# An antibody Fv against nucleoid-associated protein FJ299_13670

The starting design was an antibody Fv lying across the strands, loops and helices of nucleoid-associated protein FJ299_13670, from unclassified Planctomycetota. Nothing here was measured; every structure and outcome was computed.

Target sequence: MWRSAEARGPEKEPMSGPLGDMGSLLRQAQAMQRELDKVREELKRASVRGSAGGGAVQVEASGDKQITRVRLDPELIKGGDVALIEELVLLASKDALTKAEQLAEKGMSRVTGGLQLPGM

Starting design: VH: QVQLVQSGAEVKKPGASVKVSCKGSGYTFTNDIMHWVRQAPGQRLEWIGEIDLKHGVTKYNQKFKGRVTLTVDISASTAYMELSSLRSEDTAVYYCARNSMDDPSSDDRLIWGQGTLVTVSS VL: DVVMTQSPLSLPVTPGEPASISCRSSQSMLHSDRKISVNWYLQKPGQSPQLLIYGNKNRFSGVPDRFSGSGSGTDFTLKISRVEAEDVGVYYCMQDTEDSTTFGQGTKVEIK

The two are predicted to dock like this:
């Protein structure tokens, strides 16, 4: 919400105080947005792993939360328990995506410092 | 040959902290998961948490949240477990164990360190 | 948290005889359709734990075929068809879920 306690026509006096700082804050916000875009591109290339069943199922996910690879122990497949295989894939996928979320938050927080921009 | 070599035994007083290291020998850290597990004398194995060796993403047993910190130094091929505010019940052997993604059926998929005894006594 | 309960906690055996260890999960306290996966470890005296069975019934590499795992739902069993002297130690069941990993209390197998 924008508030002005004392407003004067900008043509008559040089602006000082909060209004003069608004351009700097806008430039900082735009620079932050560019840095966030860079982090998002880096996250697309990052890879984290989730697992289940003592490592019999392993899932890779990108930092932007896409499943990119599933690896299964062939001995698990020979066992033929489809319901177990399905559950292990689900567990490993959730594990991978949870880790991807944490990686993304860590990357974004490094840029933002954990701070929200102040409302003008 | 891939091995996990842990730091030596430690004796600590209540309230102190301990940092156990786990170094990969013949192994460069990749997208693997390092688990930490402890065993107090005569007690069951207890999972402490895990860390992704490439990115440092962690997952902790809620029992230890707030007292344990897992870290990794990729350039040194070494993972660390730090436990703070030690109590006598933290006396245990602490293990690291690596779970590899390279081949799920390999003998080397899951390997354990030799264990580190941490004794907490007044 | 999922609690794993083993039975028996102490199992004296005679070499050549079979042995059986049960593990039960507390999954019934959860409102979930997810199945639990159980792994079995052996910790021989003075050694680090070693994986025996993963995914309920799959033998880890190098584990003799006298070891077998079975079970589903909340009830799981490790069987040793013919116990050998080298099989002494503490056997643990373990589960992993999205949020936690827990072990059973252990079953100490020893020669009579």
């Amino acid at each position: 919400m924008w508030r002005s306690a004392e407003a004067r026509g900008p043509e008559k006096e040089p602006m000082s105080g909060p209004l003069g700082d608004m351009g700097s804050l806008l430039r900082q916000a735009q620079a932050m947005q560019r840095e966030l875009d860079k982090v998002r591109e880096e996250l697309k290339r990052a890879s984290v792993r989730g697992s289940a069943g003592g490592g019999a199922v392993q899932v890779e996910a990108s930092g932007d939360k896409q499943i990119t690879r599933v690896r299964l122990d062939p001995e698990l497949i020979k066992g033929g328990d489809v319901a177990l295989i399905e559950e292990l894939v689900l567990l490993a996928s959730k594990d991978a995506l949870t880790k991807a979320e944490q990686l993304a938050e860590k990357g974004m927080s490094r840029v933002t410092g954990g701070l929200q921009l102040p409302g003008m | 040959q891939v091995q996990l070599v842990q730091s030596g035994a430690e004796v600590k007083k209540p309230g102190a902290s301990v940092k156990v290291s786990c170094k990969g020998s013949g192994y460069t850290f990749t997208n693997d998961i390092m688990h930490w597990v402890r065993q107090a004398p005569g007690q069951r194995l207890e999972w402490i948490g895990e860390i992704d060796l490439k990115h440092g993403v962690t997952k902790y047993n809620q029992k230890f949240k707030g007292r344990v910190t897992l870290t990794v130094d990729i350039s040194a091929s070494t993972a660390y477990m730090e436990l703070s505010s030690l109590r006598s019940e933290d006396t245990a052997v602490y293990y690291c164990a690596r779970n590899s993604m390279d081949d799920p059926s390999s003998d080397d998929r899951l390997i354990w360190g030799q264990g580190t005894l941490v004794t907490v006594s007044s | 948290d999922v609690v794993m309960t083993q039975s028996p906690l102490s199992l004296p055996v005679t070499p050549g005889e079979p042995a059986s260890i049960s593990c039960r999960s507390s999954q019934s306290m959860l409102h979930s359709d997810r199945k639990i996966s159980v792994n079995w470890y052996l910790q021989k005296p003075g050694q680090s734990p070693q994986l025996l069975i993963y995914g309920n019934k799959n033998r880890f590499s190098g584990v003799p075929d006298r070891f077998s795992g079975s079970g589903s739902g909340t009830d799981f069993t490790l069987k040793i068809s013919r116990v050998e002297a080298e099989d002494v130690g503490v056997y643990y069941c373990m589960q992993d879920t999205e949020d936690s990993t827990t072990f059973g209390q252990g079953t100490k197998v020893e020669i009579k």

Numbering runs sequentially along each chain. Binder residues carry VH or VL; all others are the target's.

CDR-H1 and CDR-H3 met the strands around Arg49, Gln58 and Arg71, while CDR-H2 reached the helix bearing Asp95, Lys99 and Leu103. VL covered Leu76, Leu84 and Leu88. Each mutant was made from the current lead, the best design so far.

## CDR-H2 and the surrounding loops

VH Val57Gln replaced a valine resting against Lys99, Gln102 and Leu103. Binding-wise, the mutant was predicted to be severely impaired. It had no reliable placement on the target; a polar amide probably suited this largely aliphatic patch poorly.

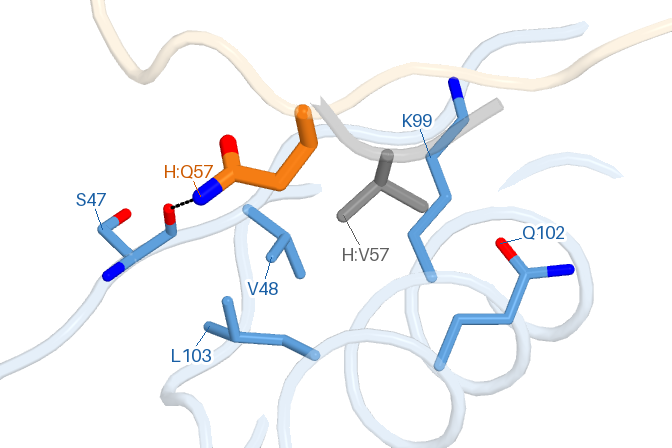
VH Val57Gln, with the old side chain gray, the new one orange, and target residues including Lys99, Gln102 and Leu103 blue. Each close-up shows one of several predicted models, with close polar atoms joined by dashes; the text counts only contacts that most of the models share.

VH Asn31Asp altered a residue that hydrogen-bonded to Ser47 and touched Arg49, and VL Asn58Phe one beside Leu76. Predicted binding stayed about level, and neither change was kept. The aspartate only grazed Arg49, whereas the phenylalanine covered Glu75, Leu76 and Leu84. VL Lys57 traded Gly79 for a salt bridge to Asp81, so gains and losses may have cancelled.

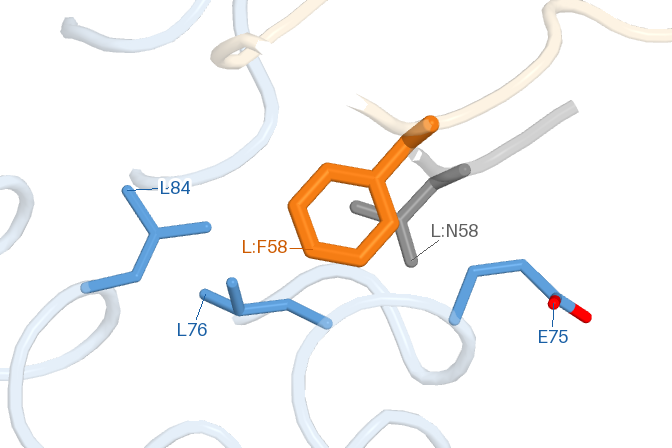
VL Asn58Phe with Glu75, Leu76 and Leu84.

VH Ser105Tyr, at a position without steady contacts, accompanied VL Asn39His, where asparagine brushed Gly53 and Gly54. Against the current lead, the mutant ranked lower for predicted binding. Its position was uncertain, leaving no contacts to explain the loss.

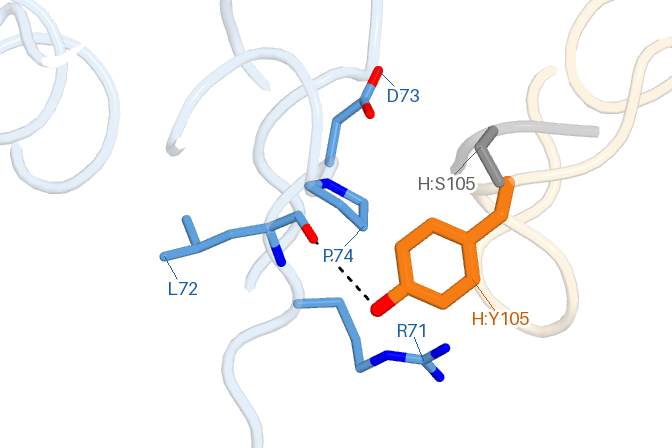
VH Ser105Tyr with Arg71, Leu72, Asp73 and Pro74.

VH Arg109Leu replaced a hydrogen-bond donor to the Gly54 and Gly55 backbone, and VL Asn58Trp enlarged the neighbour of Leu76. Affinity was estimated to be far below the current lead's. No dependable complex emerged. Leucine's side chain cannot donate hydrogen bonds, though the bulky tryptophan may also have contributed.

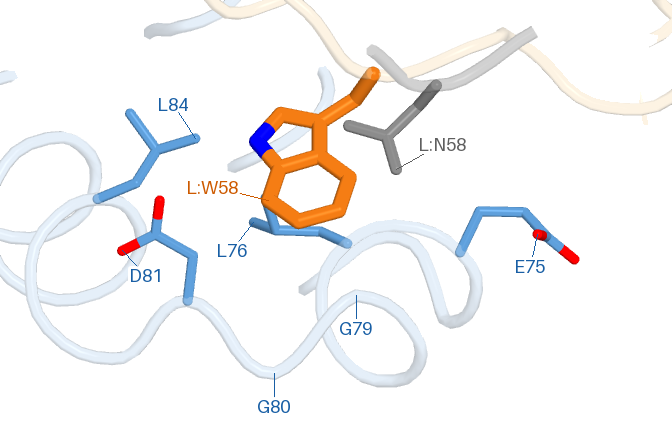
VL Asn58Trp with Glu75, Leu76, Gly79 and Leu84.

VH Pro104Ala removed a ring lying against Asp73, while VL Lys35Glu reversed a charge beside Ala83 and Glu87. Binding was expected to be much weaker than the current lead's. The binding geometry was unresolved; a looser CDR-H3 and repulsion from Glu87 were both plausible causes.

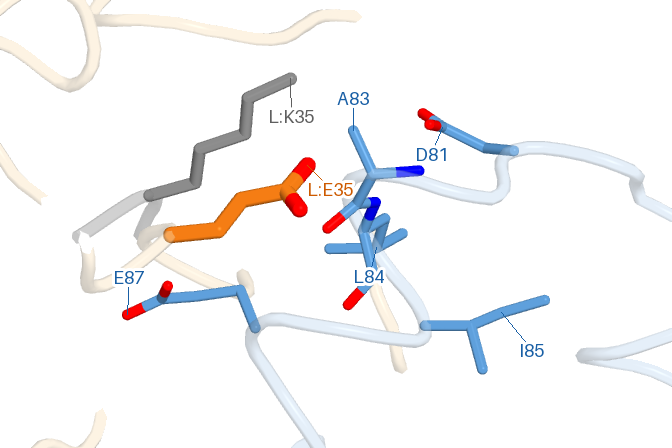
VL Lys35Glu, superimposed on the earlier design's pose, with Ala83, Leu84 and Glu87.

VH His55Lys changed a histidine that touched Leu103, hydrogen-bonded to the Ser47 backbone and bonded Lys106 through its own backbone. The computed binding outcome was a large loss. The mutant found no clear seat, perhaps because a long, positive side chain fitted badly near Leu103 and Lys106.

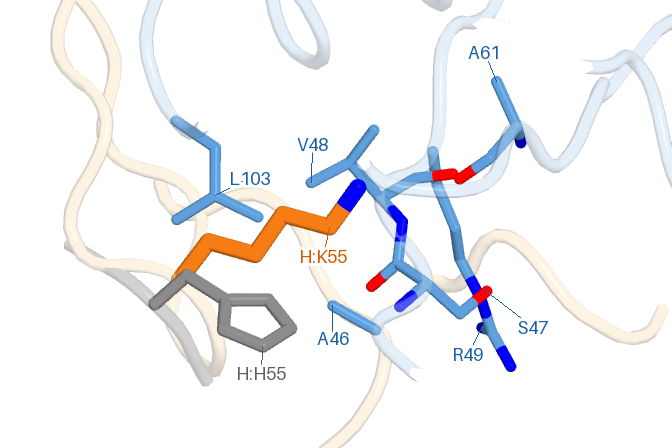
VH His55Lys, superimposed on the earlier design's pose, with Ser47, Arg49 and Leu103.

VH Val57Tyr revisited the contact with Lys99, Gln102 and Leu103, alongside VL Gly55Asn, where glycine skimmed Gly53 and Leu84. Modelled binding was heavily impaired, and the starting design remained the current lead. No trustworthy pose resulted; added bulk at either position could have crowded the interface.

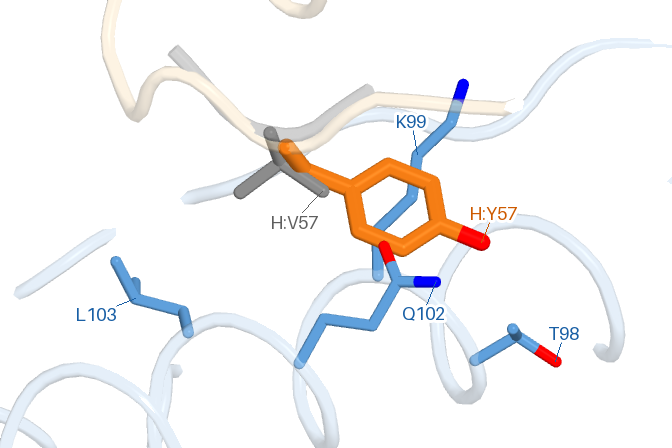
VH Val57Tyr, superimposed on the earlier design's pose, with Lys99, Gln102 and Leu103.

## The strands around Arg49 and Gln58

VH His55Ser shortened the residue contacting Ser47, Leu103 and Lys106. With it, VH Met101Tyr replaced a methionine lying on Arg49, Gln58 and Glu60, its backbone bonded to Arg71. Predicted binding rose sharply, and this mutant became the current lead. The serine made only glancing contacts, while the tyrosine lay against Arg49 and Gln58 and hydrogen-bonded to the Gly50 backbone. VH Thr30, VH Asp32 and VH Asp52 gained hydrogen bonds with Arg49, suggesting a closer fit along that strand.

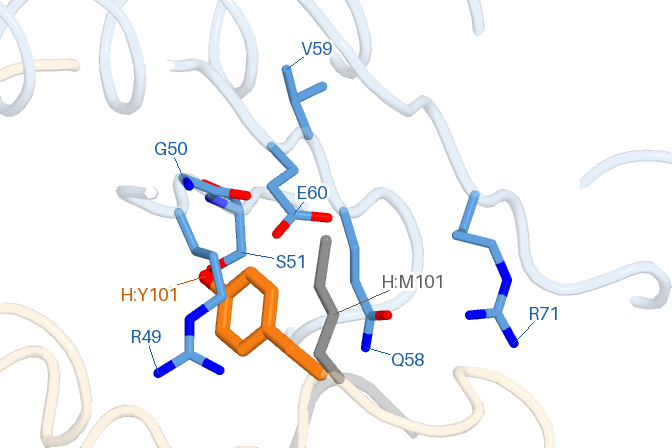
VH Met101Tyr with Arg49, Gly50 and Gln58.

VH Tyr101Met put methionine back in place of the tyrosine contacting Arg49, Gly50 and Gln58. Benchmarked against the current lead, it ranked higher for predicted binding and was carried forward. The methionine nestled against Arg49, Ser51 and Gln58, perhaps following the surface better than a rigid ring. Only VH His55Ser now differed from the start, which isolated it as the source of the large gain. Its small size probably let CDR-H1 and CDR-H2 settle around Arg49.

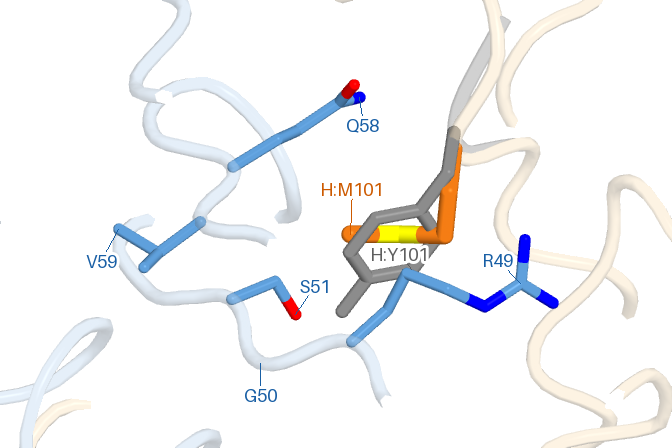
VH Tyr101Met with Arg49, Ser51 and Gln58.

VH Pro104Tyr replaced a proline now tucked among Ala56, Gln58, Arg71, Leu72 and Asp73. Estimated affinity was far lower than the current lead's. The tyrosine hydrogen-bonded to the Gly55 and Ala56 backbone and reached Pro74, but CDR-H3 lost contacts with Ser51, and VH Asp102 exchanged its backbone bond to Arg71 for a salt bridge. Proline's compact shape and stiffness probably mattered more than the added bonds.

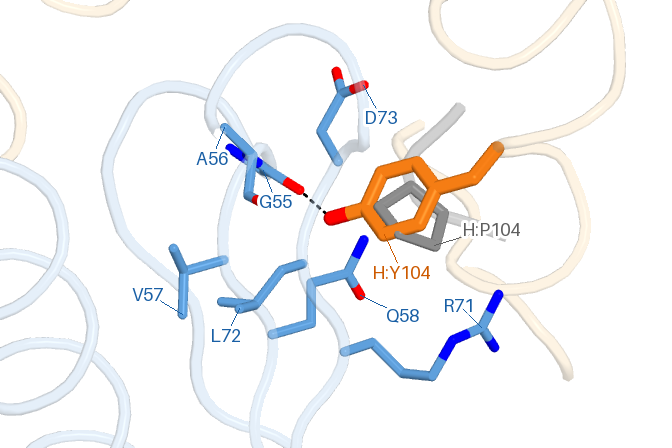
VH Pro104Tyr with Gly55, Ala56, Arg71 and Asp73.

## CDR-H3 and CDR-L3

VH Asn99Val removed an amide hydrogen-bonded to Ser51, and VL Thr101Tyr enlarged a residue with no steady contact. Binding was expected to be stronger, and both changes entered the current lead. The valine lightly touched Ser51, Gly54 and Gly55, and the tyrosine Ser51 and Asp95. Elsewhere, VL Arg34 gained contact with Leu90, and VL Asn56 with Leu84. The new side chains' faint contacts did not explain the gain, and neither change was tested alone.

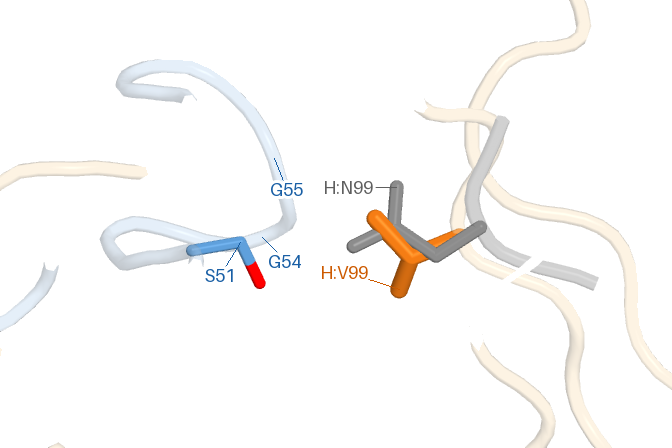
VH Asn99Val with Ser51, Gly54 and Gly55.

VH Met101His altered the contact with Arg49, Ser51 and Gln58, and VH Pro104Gln that with Gln58 and Arg71 through Asp73. Relative to the current lead, the predicted binding outcome was a loss. Both new residues hydrogen-bonded to Gln58, but the histidine no longer rested on Ser51. Polar groups must shed water to enter an interface, and these bonds may not have repaid that cost.

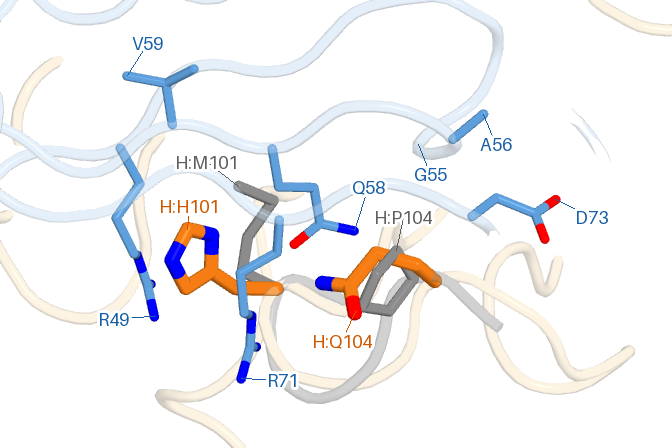
VH Met101His and VH Pro104Gln with Arg49, Gln58, Arg71 and Asp73.

## The glycine loop and the leucine-rich helices

VH Ser100Ala changed a residue whose backbone bonded Gln58. VL Tyr54Phe accompanied it, at a framework tyrosine that touched Ala56 and Leu76 and hydrogen-bonded to Asp73. Predicted binding was essentially unchanged, so the current lead stood. Alanine kept the backbone bond, and phenylalanine lay against Ala56, Asp73 and Leu76, suggesting that neither hydroxyl was essential.

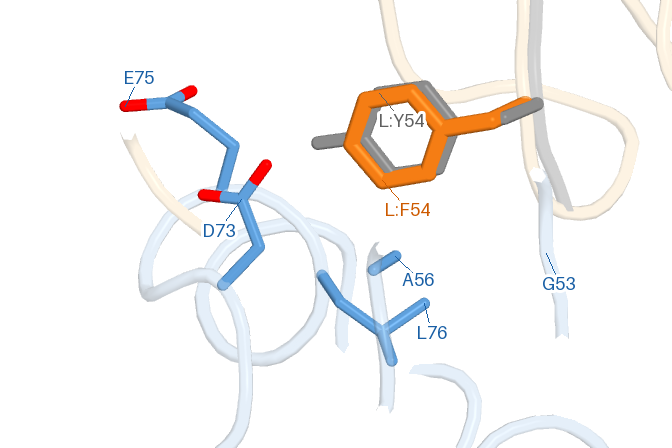
VL Tyr54Phe with Ala56, Asp73 and Leu76.

VH Val99Ile extended a side chain grazing Ser51, Gly54 and Gly55, and VL Ser37Val one grazing Leu84 and Leu88. Modelled binding stayed about level, and the pair was not kept. Isoleucine met Gly54, and valine reached Glu87, Leu88 and Leu91. CDR-L2 lost packing against Leu84 and Gly79, possibly offsetting those additions.

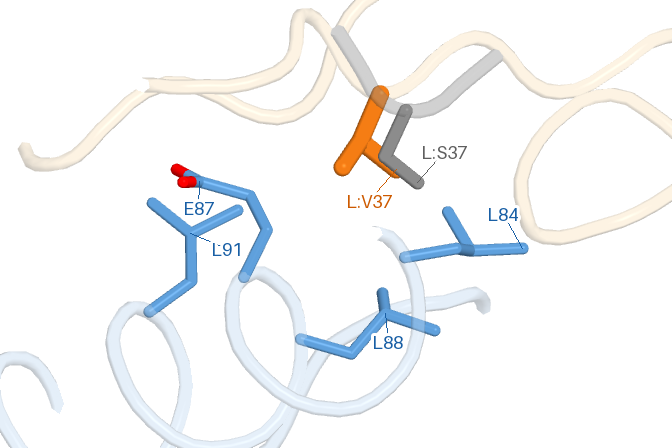
VL Ser37Val with Leu84, Glu87, Leu88 and Leu91.

VH Asp102Glu lengthened a residue whose backbone bonded Arg71, while VL Asn58Asp placed a charge at the Leu76 contact. The mutant ranked about equally with the current lead for predicted binding and did not replace it. The backbone bond persisted, and the aspartate only brushed Glu75, Leu76 and Gly79. Both positions appeared to tolerate these modest changes.

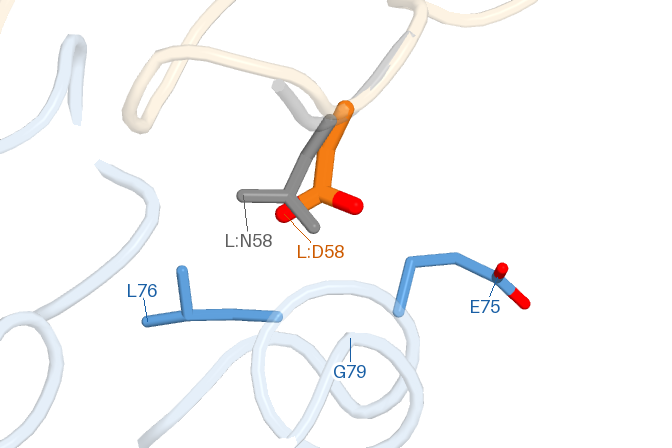
VL Asn58Asp with Glu75, Leu76 and Gly79.

VH Arg109Leu returned, paired with VL Thr97Trp. The arginine now bonded the Gly54 backbone, lay along Gly55 and Ala56 and formed a salt bridge with Asp73; the threonine scarcely reached Leu91. Affinity was estimated to be lower than the current lead's. Leucine retained only Gly55, and tryptophan merely skimmed Glu87 and Leu91. Losing arginine's polar contacts was the likely cause, although that change was never isolated.

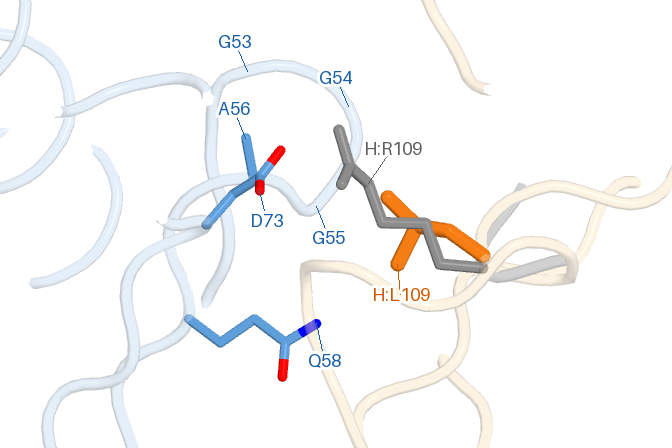
VH Arg109Leu with Gly54, Gly55, Ala56 and Asp73.

## The interface as a whole

The best design carried VH His55Ser, VH Asn99Val and VL Thr101Tyr, and its predicted binding was far better than the start's.

Final design: VH: QVQLVQSGAEVKKPGASVKVSCKGSGYTFTNDIMHWVRQAPGQRLEWIGEIDLKSGVTKYNQKFKGRVTLTVDISASTAYMELSSLRSEDTAVYYCARVSMDDPSSDDRLIWGQGTLVTVSS VL: DVVMTQSPLSLPVTPGEPASISCRSSQSMLHSDRKISVNWYLQKPGQSPQLLIYGNKNRFSGVPDRFSGSGSGTDFTLKISRVEAEDVGVYYCMQDTEDSYTFGQGTKVEIK

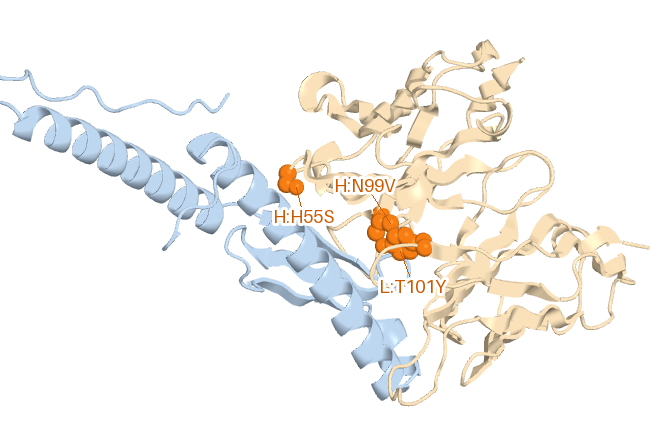
The final complex, with the target pale blue, the binder pale orange and side chains differing from the start as orange spheres.

The predictions favored a binder that gathered CDR-H1 and CDR-H2 around Arg49, with a small serine at VH 55 rather than histidine or lysine. On the adjacent helix, they favored a compact, nonpolar valine at VH 57, near salt bridges from VH Glu50 to Lys99 and VH Lys59 to Asp95.

In CDR-H3, they preferred flexible methionine at VH 101 and proline at VH 104 and, on evidence from paired changes, arginine at VH 109 facing the glycine loop and Asp73. Valine at VH 99 and tyrosine at VL 101 were favored together. VH 100 and VH 102 bonded through their backbones and tolerated conservative changes, while extra hydrophobic contact from VL brought no evident benefit.

The predictions argued against polar or bulky replacements at VH 57, against replacing VH Pro104 and, less certainly, against a negative charge at VL 35 near Glu87. New hydrogen bonds did not make up for disturbing side chains that already fitted.